The target was ribosomal-protein-alanine N-acetyltransferase from Fructobacillus.

Target sequence: MLRAATNEDLEMIAGIAESAFGQHNPLPRNLIAQQLSAGRVSYLIDGSGAAFISFSQVLDEIEIYDLAVVKGRQGQGIGQVLFNTFLQEYADNHFFLEVAEGNLAARHIYEKMGFQQYHERSNYYQDGQTAILMEKKP

Starting antibody Fv, numbered sequentially along each chain: VH: EVQLVQSGAEVKKPGASVKVSCKASGYTFTRYSIHWVRQAPGQGLEWIGGIFFRLGTKVYRRKFQGRVTMTADTSTSTVYMELSSLRSEDTAVYYCARLVGLGTFDVWGQGTLVTVSS VL: DVQVTQSPSSLSASVGDRVTITCRSSQSDPILIELAVYSWYLHKPGKAPQLLIYETSRRASGVPDRFSGSGSGTDFTLTISSLQPEDFATYYCMQYFDLLATFGQGTKVEIK

Co-folded model of the target and the binder:
Amino acid sequence: MLRAATNEDLEMIAGIAESAFGQHNPLPRNLIAQQLSAGRVSYLIDGSGAAFISFSQVLDEIEIYDLAVVKGRQGQGIGQVLFNTFLQEYADNHFFLEVAEGNLAARHIYEKMGFQQYHERSNYYQDGQTAILMEKKP
Amino acid sequence: EVQLVQSGAEVKKPGASVKVSCKASGYTFTRYSIHWVRQAPGQGLEWIGGIFFRLGTKVYRRKFQGRVTMTADTSTSTVYMELSSLRSEDTAVYYCARLVGLGTFDVWGQGTLVTVSS
Amino acid sequence: DVQVTQSPSSLSASVGDRVTITCRSSQSDPILIELAVYSWYLHKPGKAPQLLIYETSRRASGVPDRFSGSGSGTDFTLTISSLQPEDFATYYCMQYFDLLATFGQGTKVEIK
Repeated sequence: MLRAATNEDLEMIAGIAESAFGQHNPLPRNLIAQQLSAGRVSYLIDGSGAAFISFSQVLDEIEIYDLAVVKGRQGQGIGQVLFNTFLQEYADNHFFLEVAEGNLAARHIYEKMGFQQYHERSNYYQDGQTAILMEKKP
Repeated sequence: EVQLVQSGAEVKKPGASVKVSCKASGYTFTRYSIHWVRQAPGQGLEWIGGIFFRLGTKVYRRKFQGRVTMTADTSTSTVYMELSSLRSEDTAVYYCARLVGLGTFDVWGQGTLVTVSS
Repeated sequence: DVQVTQSPSSLSASVGDRVTITCRSSQSDPILIELAVYSWYLHKPGKAPQLLIYETSRRASGVPDRFSGSGSGTDFTLTISSLQPEDFATYYCMQYFDLLATFGQGTKVEIK
């Protein structure tokens, strides 16, 4: 069961992110605090409190940002259940995500999930790699 | 007791097809997907594909797409895997396996040796 | 396609030795890394493969506690704390994700 995070979940979310991403963590605590306070980014926490998915929503358009599972709970299917439940519960929406152009395996997996490339952005990542923008229609 | 029992060994010539059966017992057949995995001599385990009854779909490894067909007969609780355009490198032991939980093969068939030789 | 690579490909060990086998996925997408499920299998010639560890660290029914699994991200480990005569076999990790299963190439554990 997924639940929507509030400002009271800041430390839980920051802890999950630190655990999951380590030294490459894209989500420092004060960024999460700002996102929760501003209300532009939503966080859904799984029932065990071990994982989250973050996204923004404008009307029926959802942009998927991060999915994180606490390090000691990875490889156990928590992320798969979280992601599939999210896609099912929000299925009436138009989903968007980005993927590195060189990651052909990930692009093919997203295609199997119903995502299709609709755009790209050159020099998007720090290594100069292009981002492939993908969409999944309702 | 959950069991998967496979059909017997087959000898085929290159270019032929083979159809291996896997009969399930001891559980509700359509509740779980059935998958096929092979091991060629001197090689590791190689997943071929699976049939997902509750999803109504079949998924094959890209390498086998176009040569493999999986079917089932729910009245006999039996899955079939047909591999066409056989080559010598298709010589292998073929296993069926039941997928449970979030992605685990808990029960396996005894294996079926398929030999492809001229 | 995603590749799953085991290390080492083979090893020689004696009864009583501690054995560690690693498994690495080639997936690099930050979302998809979190979705995969990992399990470990034992395979002896002439026998069907046997489930040992599922969901990273859970032992299957009847599997002795000398077998343990751990890992995170794209790196997973099977450990046999004290090798027994019946443990000489080939071990496979398997990644399951998005209706696809991918086995590592296997690790053969041989008697020294």

All structures and binding outcomes described here were predicted by computation, and none was measured in an assay.

## Design 1: VL E34L and L35M

Making VL E34L and L35M together in CDR-L1 gave a design far inferior to the start by the score. VL Glu34 had lain against target Leu67, Ala68 and Val69 and hydrogen-bonded to Gln74, while VL Leu35 had met target Leu67, Gly79, Gln80 and Phe83. The variant could not be placed reliably, so its contacts offered no explanation. The start remained the running best.

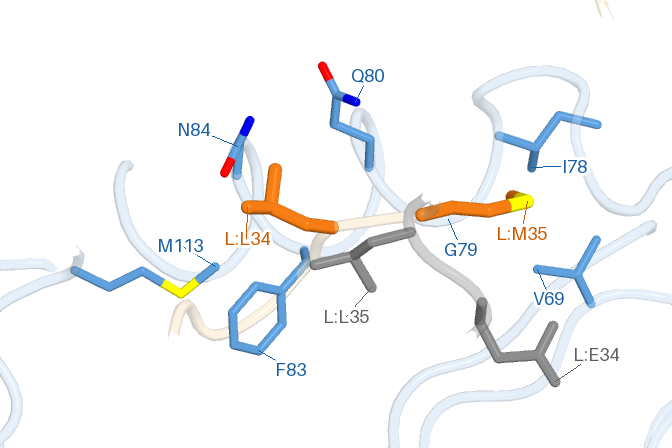
VL E34L and L35M, overlaid on the earlier pose near target Val69, Gln80 and Phe83, with old side chains gray, new ones orange and target residues blue. These views use one predicted model apiece and draw its polar contacts as dashes; only those that persist from model to model count as bonds in the text.

## Design 2: VH L102T and VL F97I

VH L102T in CDR-H3, paired with VL F97I in CDR-L3, was superior by the score and became the running best. VH Thr102 kept leucine's contact with target Gly77, gave up Val81 and formed a backbone hydrogen bond to Gln80, which VL Leu35 no longer engaged. VL Ile97 rested on target Ile109, as phenylalanine had. Smaller side chains may have fitted these sites more easily, although neither change was tested alone.

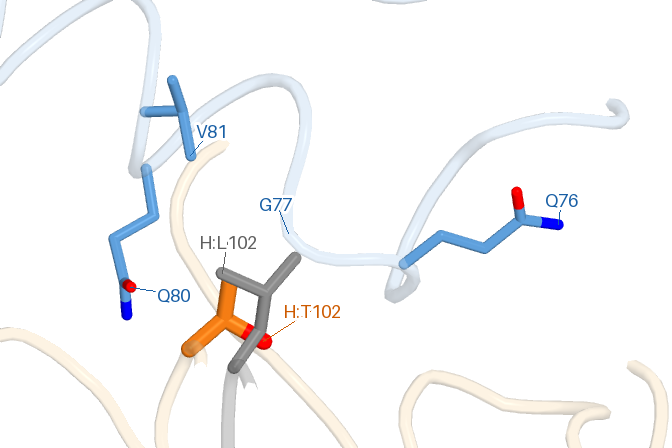
VH L102T beside target Gly77, Gln80 and Val81.

## Design 3: VL Y38T and E55H

With VL Y38T in CDR-L1 and E55H in CDR-L2, the design scored as far inferior to the running best. VL Tyr38 had shared a backbone hydrogen bond with target Gly75, and VL Glu55 had leaned on target Gln76. No dependable pose emerged. The changes may have disturbed the fit to this target loop, since even a backbone bond can depend on how side chains position the chain.

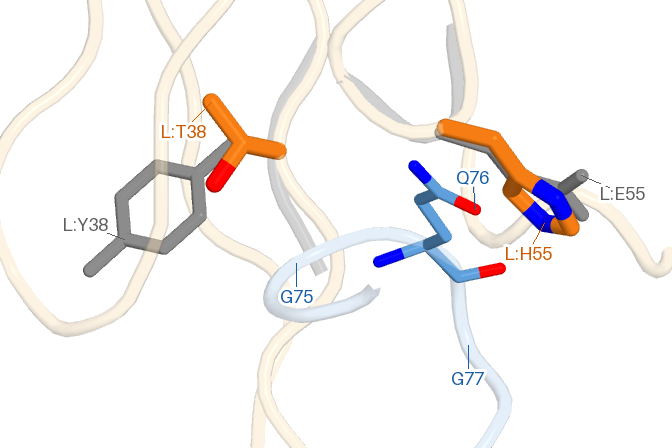
VL Y38T and E55H, overlaid on the earlier pose near target Gly75, Gln76 and Gly77.

## Design 4: VL D29E

The single CDR-L1 change VL D29E proved far inferior by the score. VL Asp29 had sat against target Ala106 and Tyr110, hydrogen-bonding to the tyrosine, whereas the variant's placement was uncertain. Glutamate retains the charge and adds one methylene group, which suggested that side-chain length mattered here.

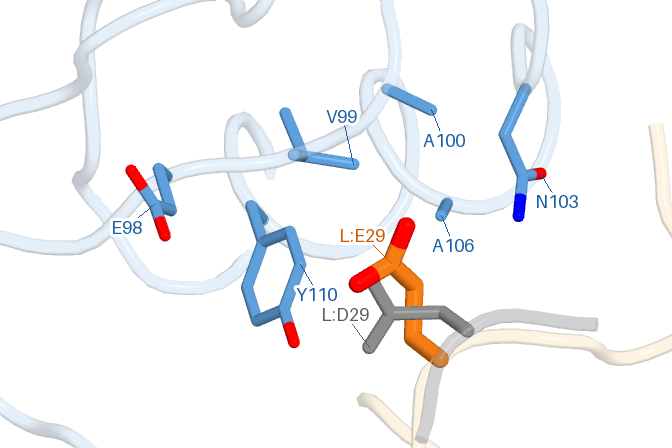
VL D29E, overlaid on the earlier pose near target Asn103, Ala106 and Tyr110.

## Design 5: VL E34L

On its own, VL E34L was about level with the running best by the score and was not kept. Leucine lost glutamate's hydrogen bonds to target Gln74 and the Val69 backbone but touched Leu67, Ala68, Val69 and Gln74, so nonpolar contact may have compensated. This made VL L35M the likelier cause of the loss in Design 1, although the backgrounds differed.

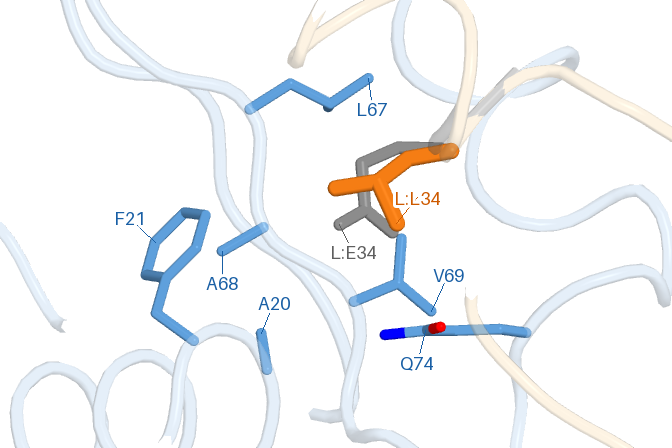
VL E34L beside target Leu67, Ala68, Val69 and Gln74.

## Design 6: VL D98E

VL D98E in CDR-L3 was far superior by the score and was carried forward. VL Asp98 had touched target Met113; glutamate preserved that contact and added a hydrogen bond to target Asn84. Framework residue VH Arg62 also gained a hydrogen bond to target His108. The longer side chain plausibly brought a carboxylate that had been poorly accommodated beside methionine within reach of a polar partner.

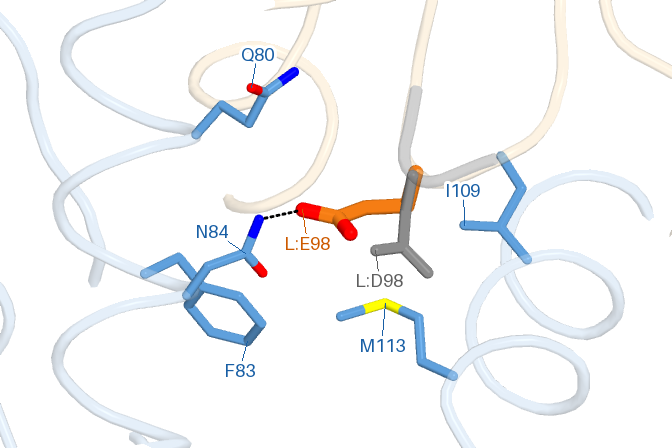
VL D98E beside target Asn84, Ile109 and Met113.

## Design 7: VH T102S and VL E98D

Combining VH T102S with the reversion VL E98D left the design far inferior by the score. VH Ser102, lacking threonine's methyl group, held the backbone bond to target Gln80 but no longer nestled against Gly77 and Gln80. VL Asp98 lost the bond to target Asn84. In light of Design 6, the reversion could have explained much of the decline, leaving serine's share uncertain.

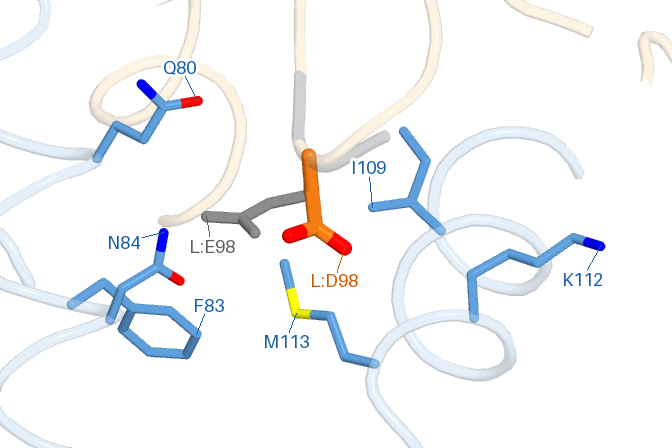
VL E98D beside target Gln80, Asn84 and Met113.

## Design 8: VL T56A and E98V

The design bearing VL T56A in CDR-L2 and E98V in CDR-L3 was superior by the score and took over as the running best. VL Ala56 exchanged threonine's hydrogen bonds to the backbone of target Gln74 and Gly75 for simple contact with Gly75. VL Val98 gave up the bond to target Asn84 but lay against both Ile109 and Met113. A nonpolar side chain may have suited this hydrophobic helix face without needing a polar partner, though the gain belonged to the pair.

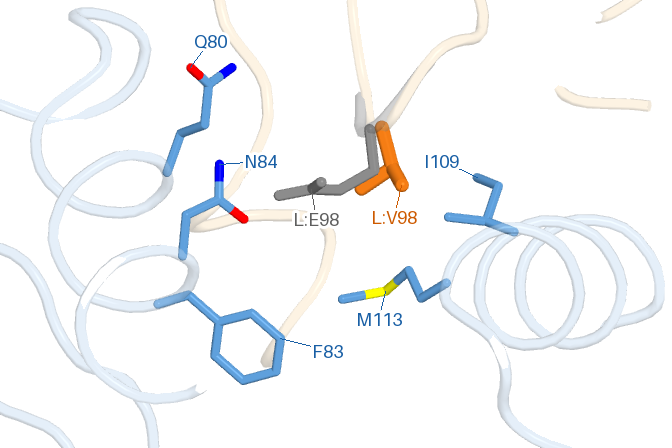
VL E98V beside target Asn84, Ile109 and Met113.

## Design 9: VL I31L and L35F

By the score, the CDR-L1 pair VL I31L and L35F was far inferior to the running best. Both original residues had rested on target Leu67 and Phe83. VL Leu31 traded target Phe83 for Tyr110, and VL Phe35 additionally reached target Gly79, Gln80 and Met113. The loop gained backbone hydrogen bonds, but VH Thr102 lost its packing against target Gly77 and Gln80. The bulkier ring may have forced a less favorable arrangement despite the added contacts.

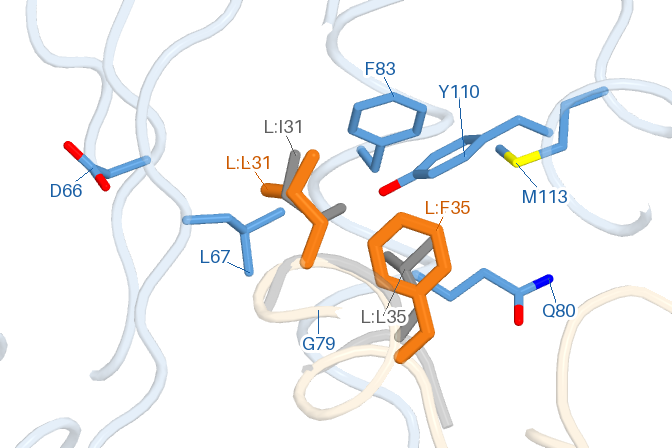
VL I31L and L35F beside target Leu67, Phe83, Tyr110 and Met113.

## Design 10: VH T102L and VL I31W

VH T102L together with VL I31W was also far inferior by the score. VH Leu102 retained threonine's contacts and added target Val81. VL Trp31 extended beyond target Leu67 and Phe83 to Ile64, Tyr65 and Asp66, bonding to the Tyr65 backbone. Meanwhile, VL Gln27 and Ser28 lost their hydrogen bonds to target Asn103, which bonded to VL Asp29 instead. Accommodating the large indole may therefore have displaced the beginning of CDR-L1.

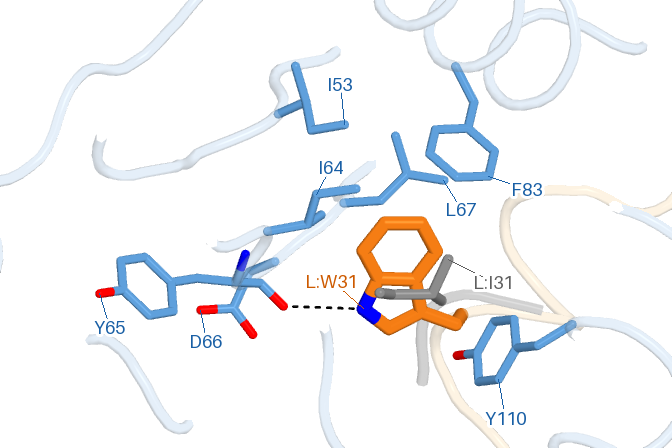
VL I31W beside target Ile64, Tyr65, Leu67 and Phe83.

## Design 11: VL D29G and L35S

Introducing VL D29G and L35S produced a design far inferior by the score, with no trustworthy pose. Glycine removed the side chain that had bonded to target Tyr110, and serine put a small polar group where leucine had covered target Leu67 and Phe83. Either loss, or greater loop flexibility, could have been responsible.

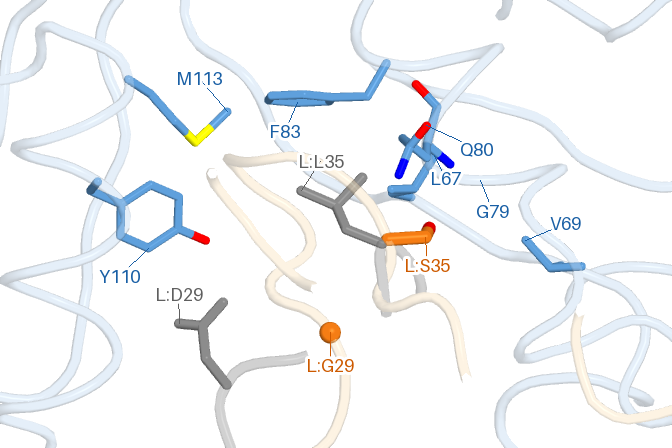
VL D29G and L35S, overlaid on the earlier pose near target Leu67, Phe83 and Tyr110.

## Design 12: VL E34L and L35F

When VL E34L accompanied L35F, the result was far inferior by the score. VL Leu34 stayed on target Leu67, Ala68 and Val69 but lost Gln74, while VL Phe35 spread onto target Gln80, Ile109 and Met113. VL Gln27 and Ser28 again lost their bonds to target Asn103. Because E34L had been roughly neutral earlier and both designs containing L35F fared poorly, the phenylalanine was the more probable cause.

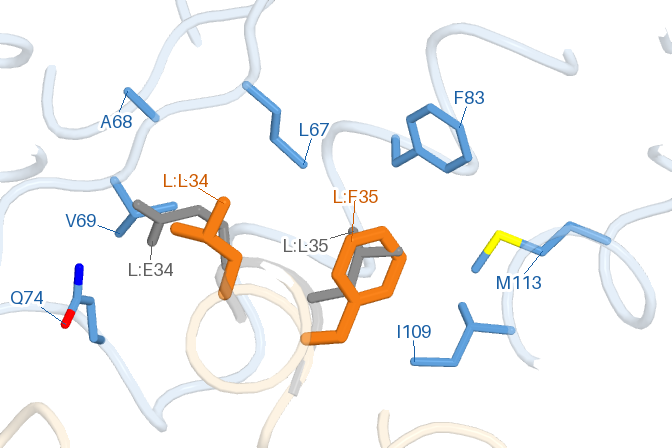
VL E34L and L35F beside target Leu67, Gln74, Phe83 and Ile109.

## Design 13: VH T102Y and VL A36S

VH T102Y, made alongside VL A36S in CDR-L1, scored as inferior to the running best. VH Tyr102 kept the contact with target Gly77 and the backbone bond to Gln80, but leaned on Val81 in place of Gln80. VL Ser36, like alanine, only grazed target Gly75 and Gln76. The contact differences pointed to tyrosine's bulk, without excluding an effect of serine.

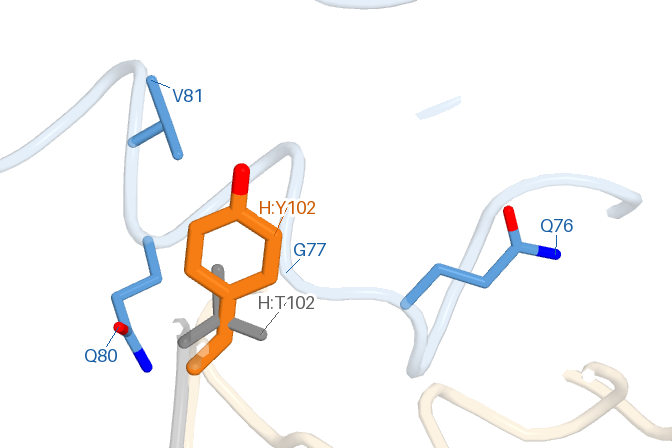
VH T102Y beside target Gly77, Gln80 and Val81.

## Design 14: VH T102Y and VL A36H

Pairing VH T102Y with VL A36H made the design far inferior to the running best by the score. VH Tyr102 again met target Gly77 and Val81, but now lacked the backbone bond to Gln80. VL His36 merely brushed target Gly75, Gln76 and Gly77. Only VL position 36 distinguished this design from Design 13, so histidine appeared less well tolerated than serine, perhaps because it shifted the neighboring loops.

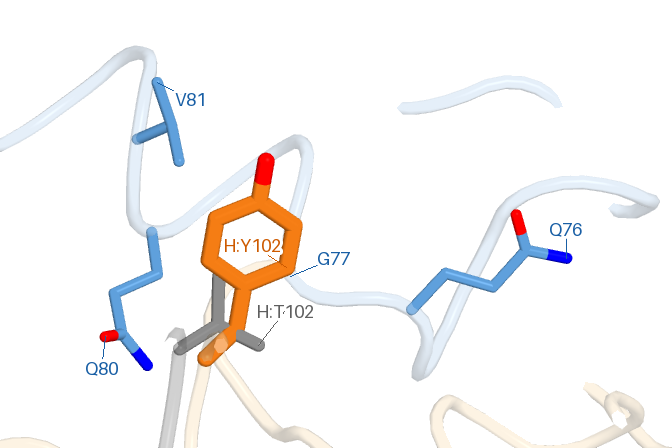
VH T102Y beside target Gln76, Gly77, Gln80 and Val81.

## The final design and the target's preferences

Design 8 was the best overall and far superior to the start by the score, with a confidently predicted interface. It carried VH L102T and VL T56A, F97I and D98V.

Final design: VH: EVQLVQSGAEVKKPGASVKVSCKASGYTFTRYSIHWVRQAPGQGLEWIGGIFFRLGTKVYRRKFQGRVTMTADTSTSTVYMELSSLRSEDTAVYYCARLVGTGTFDVWGQGTLVTVSS VL: DVQVTQSPSSLSASVGDRVTITCRSSQSDPILIELAVYSWYLHKPGKAPQLLIYEASRRASGVPDRFSGSGSGTDFTLTISSLQPEDFATYYCMQYIVLLATFGQGTKVEIK

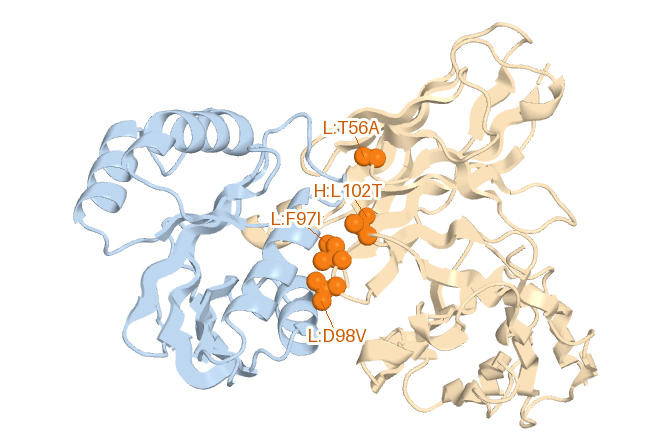
The final complex, with the target pale blue, the binder pale orange and side chains that differ from the start shown as orange spheres.

The predictions favored an interface carried mainly by CDR-L1. They preferred a short aspartate at VL 29 against target Tyr110, and the medium-sized aliphatic VL Ile31 and Leu35 against target Leu67 and Phe83. The best design also preserved the hydrogen bonds from VL Gln27 and Ser28 to target Asn103, and kept VL Tyr38 and Glu55 beside target Gly75 and Gln76. VL position 34 accepted either glutamate or leucine.

Beyond CDR-L1, the predictions favored glutamate or, together with VL Ala56, valine at VL 98 near target Met113. They also favored the compact pairing of VH Thr102 at target Gly77 and Gln80 with VL Ile97 at target Ile109. They argued against aspartate at VL 98 and glutamate at VL 29. On the less direct evidence of paired changes, they also disfavored replacing VL Ile31 or Leu35, and placing bulky rings at VL 36 or VH 102.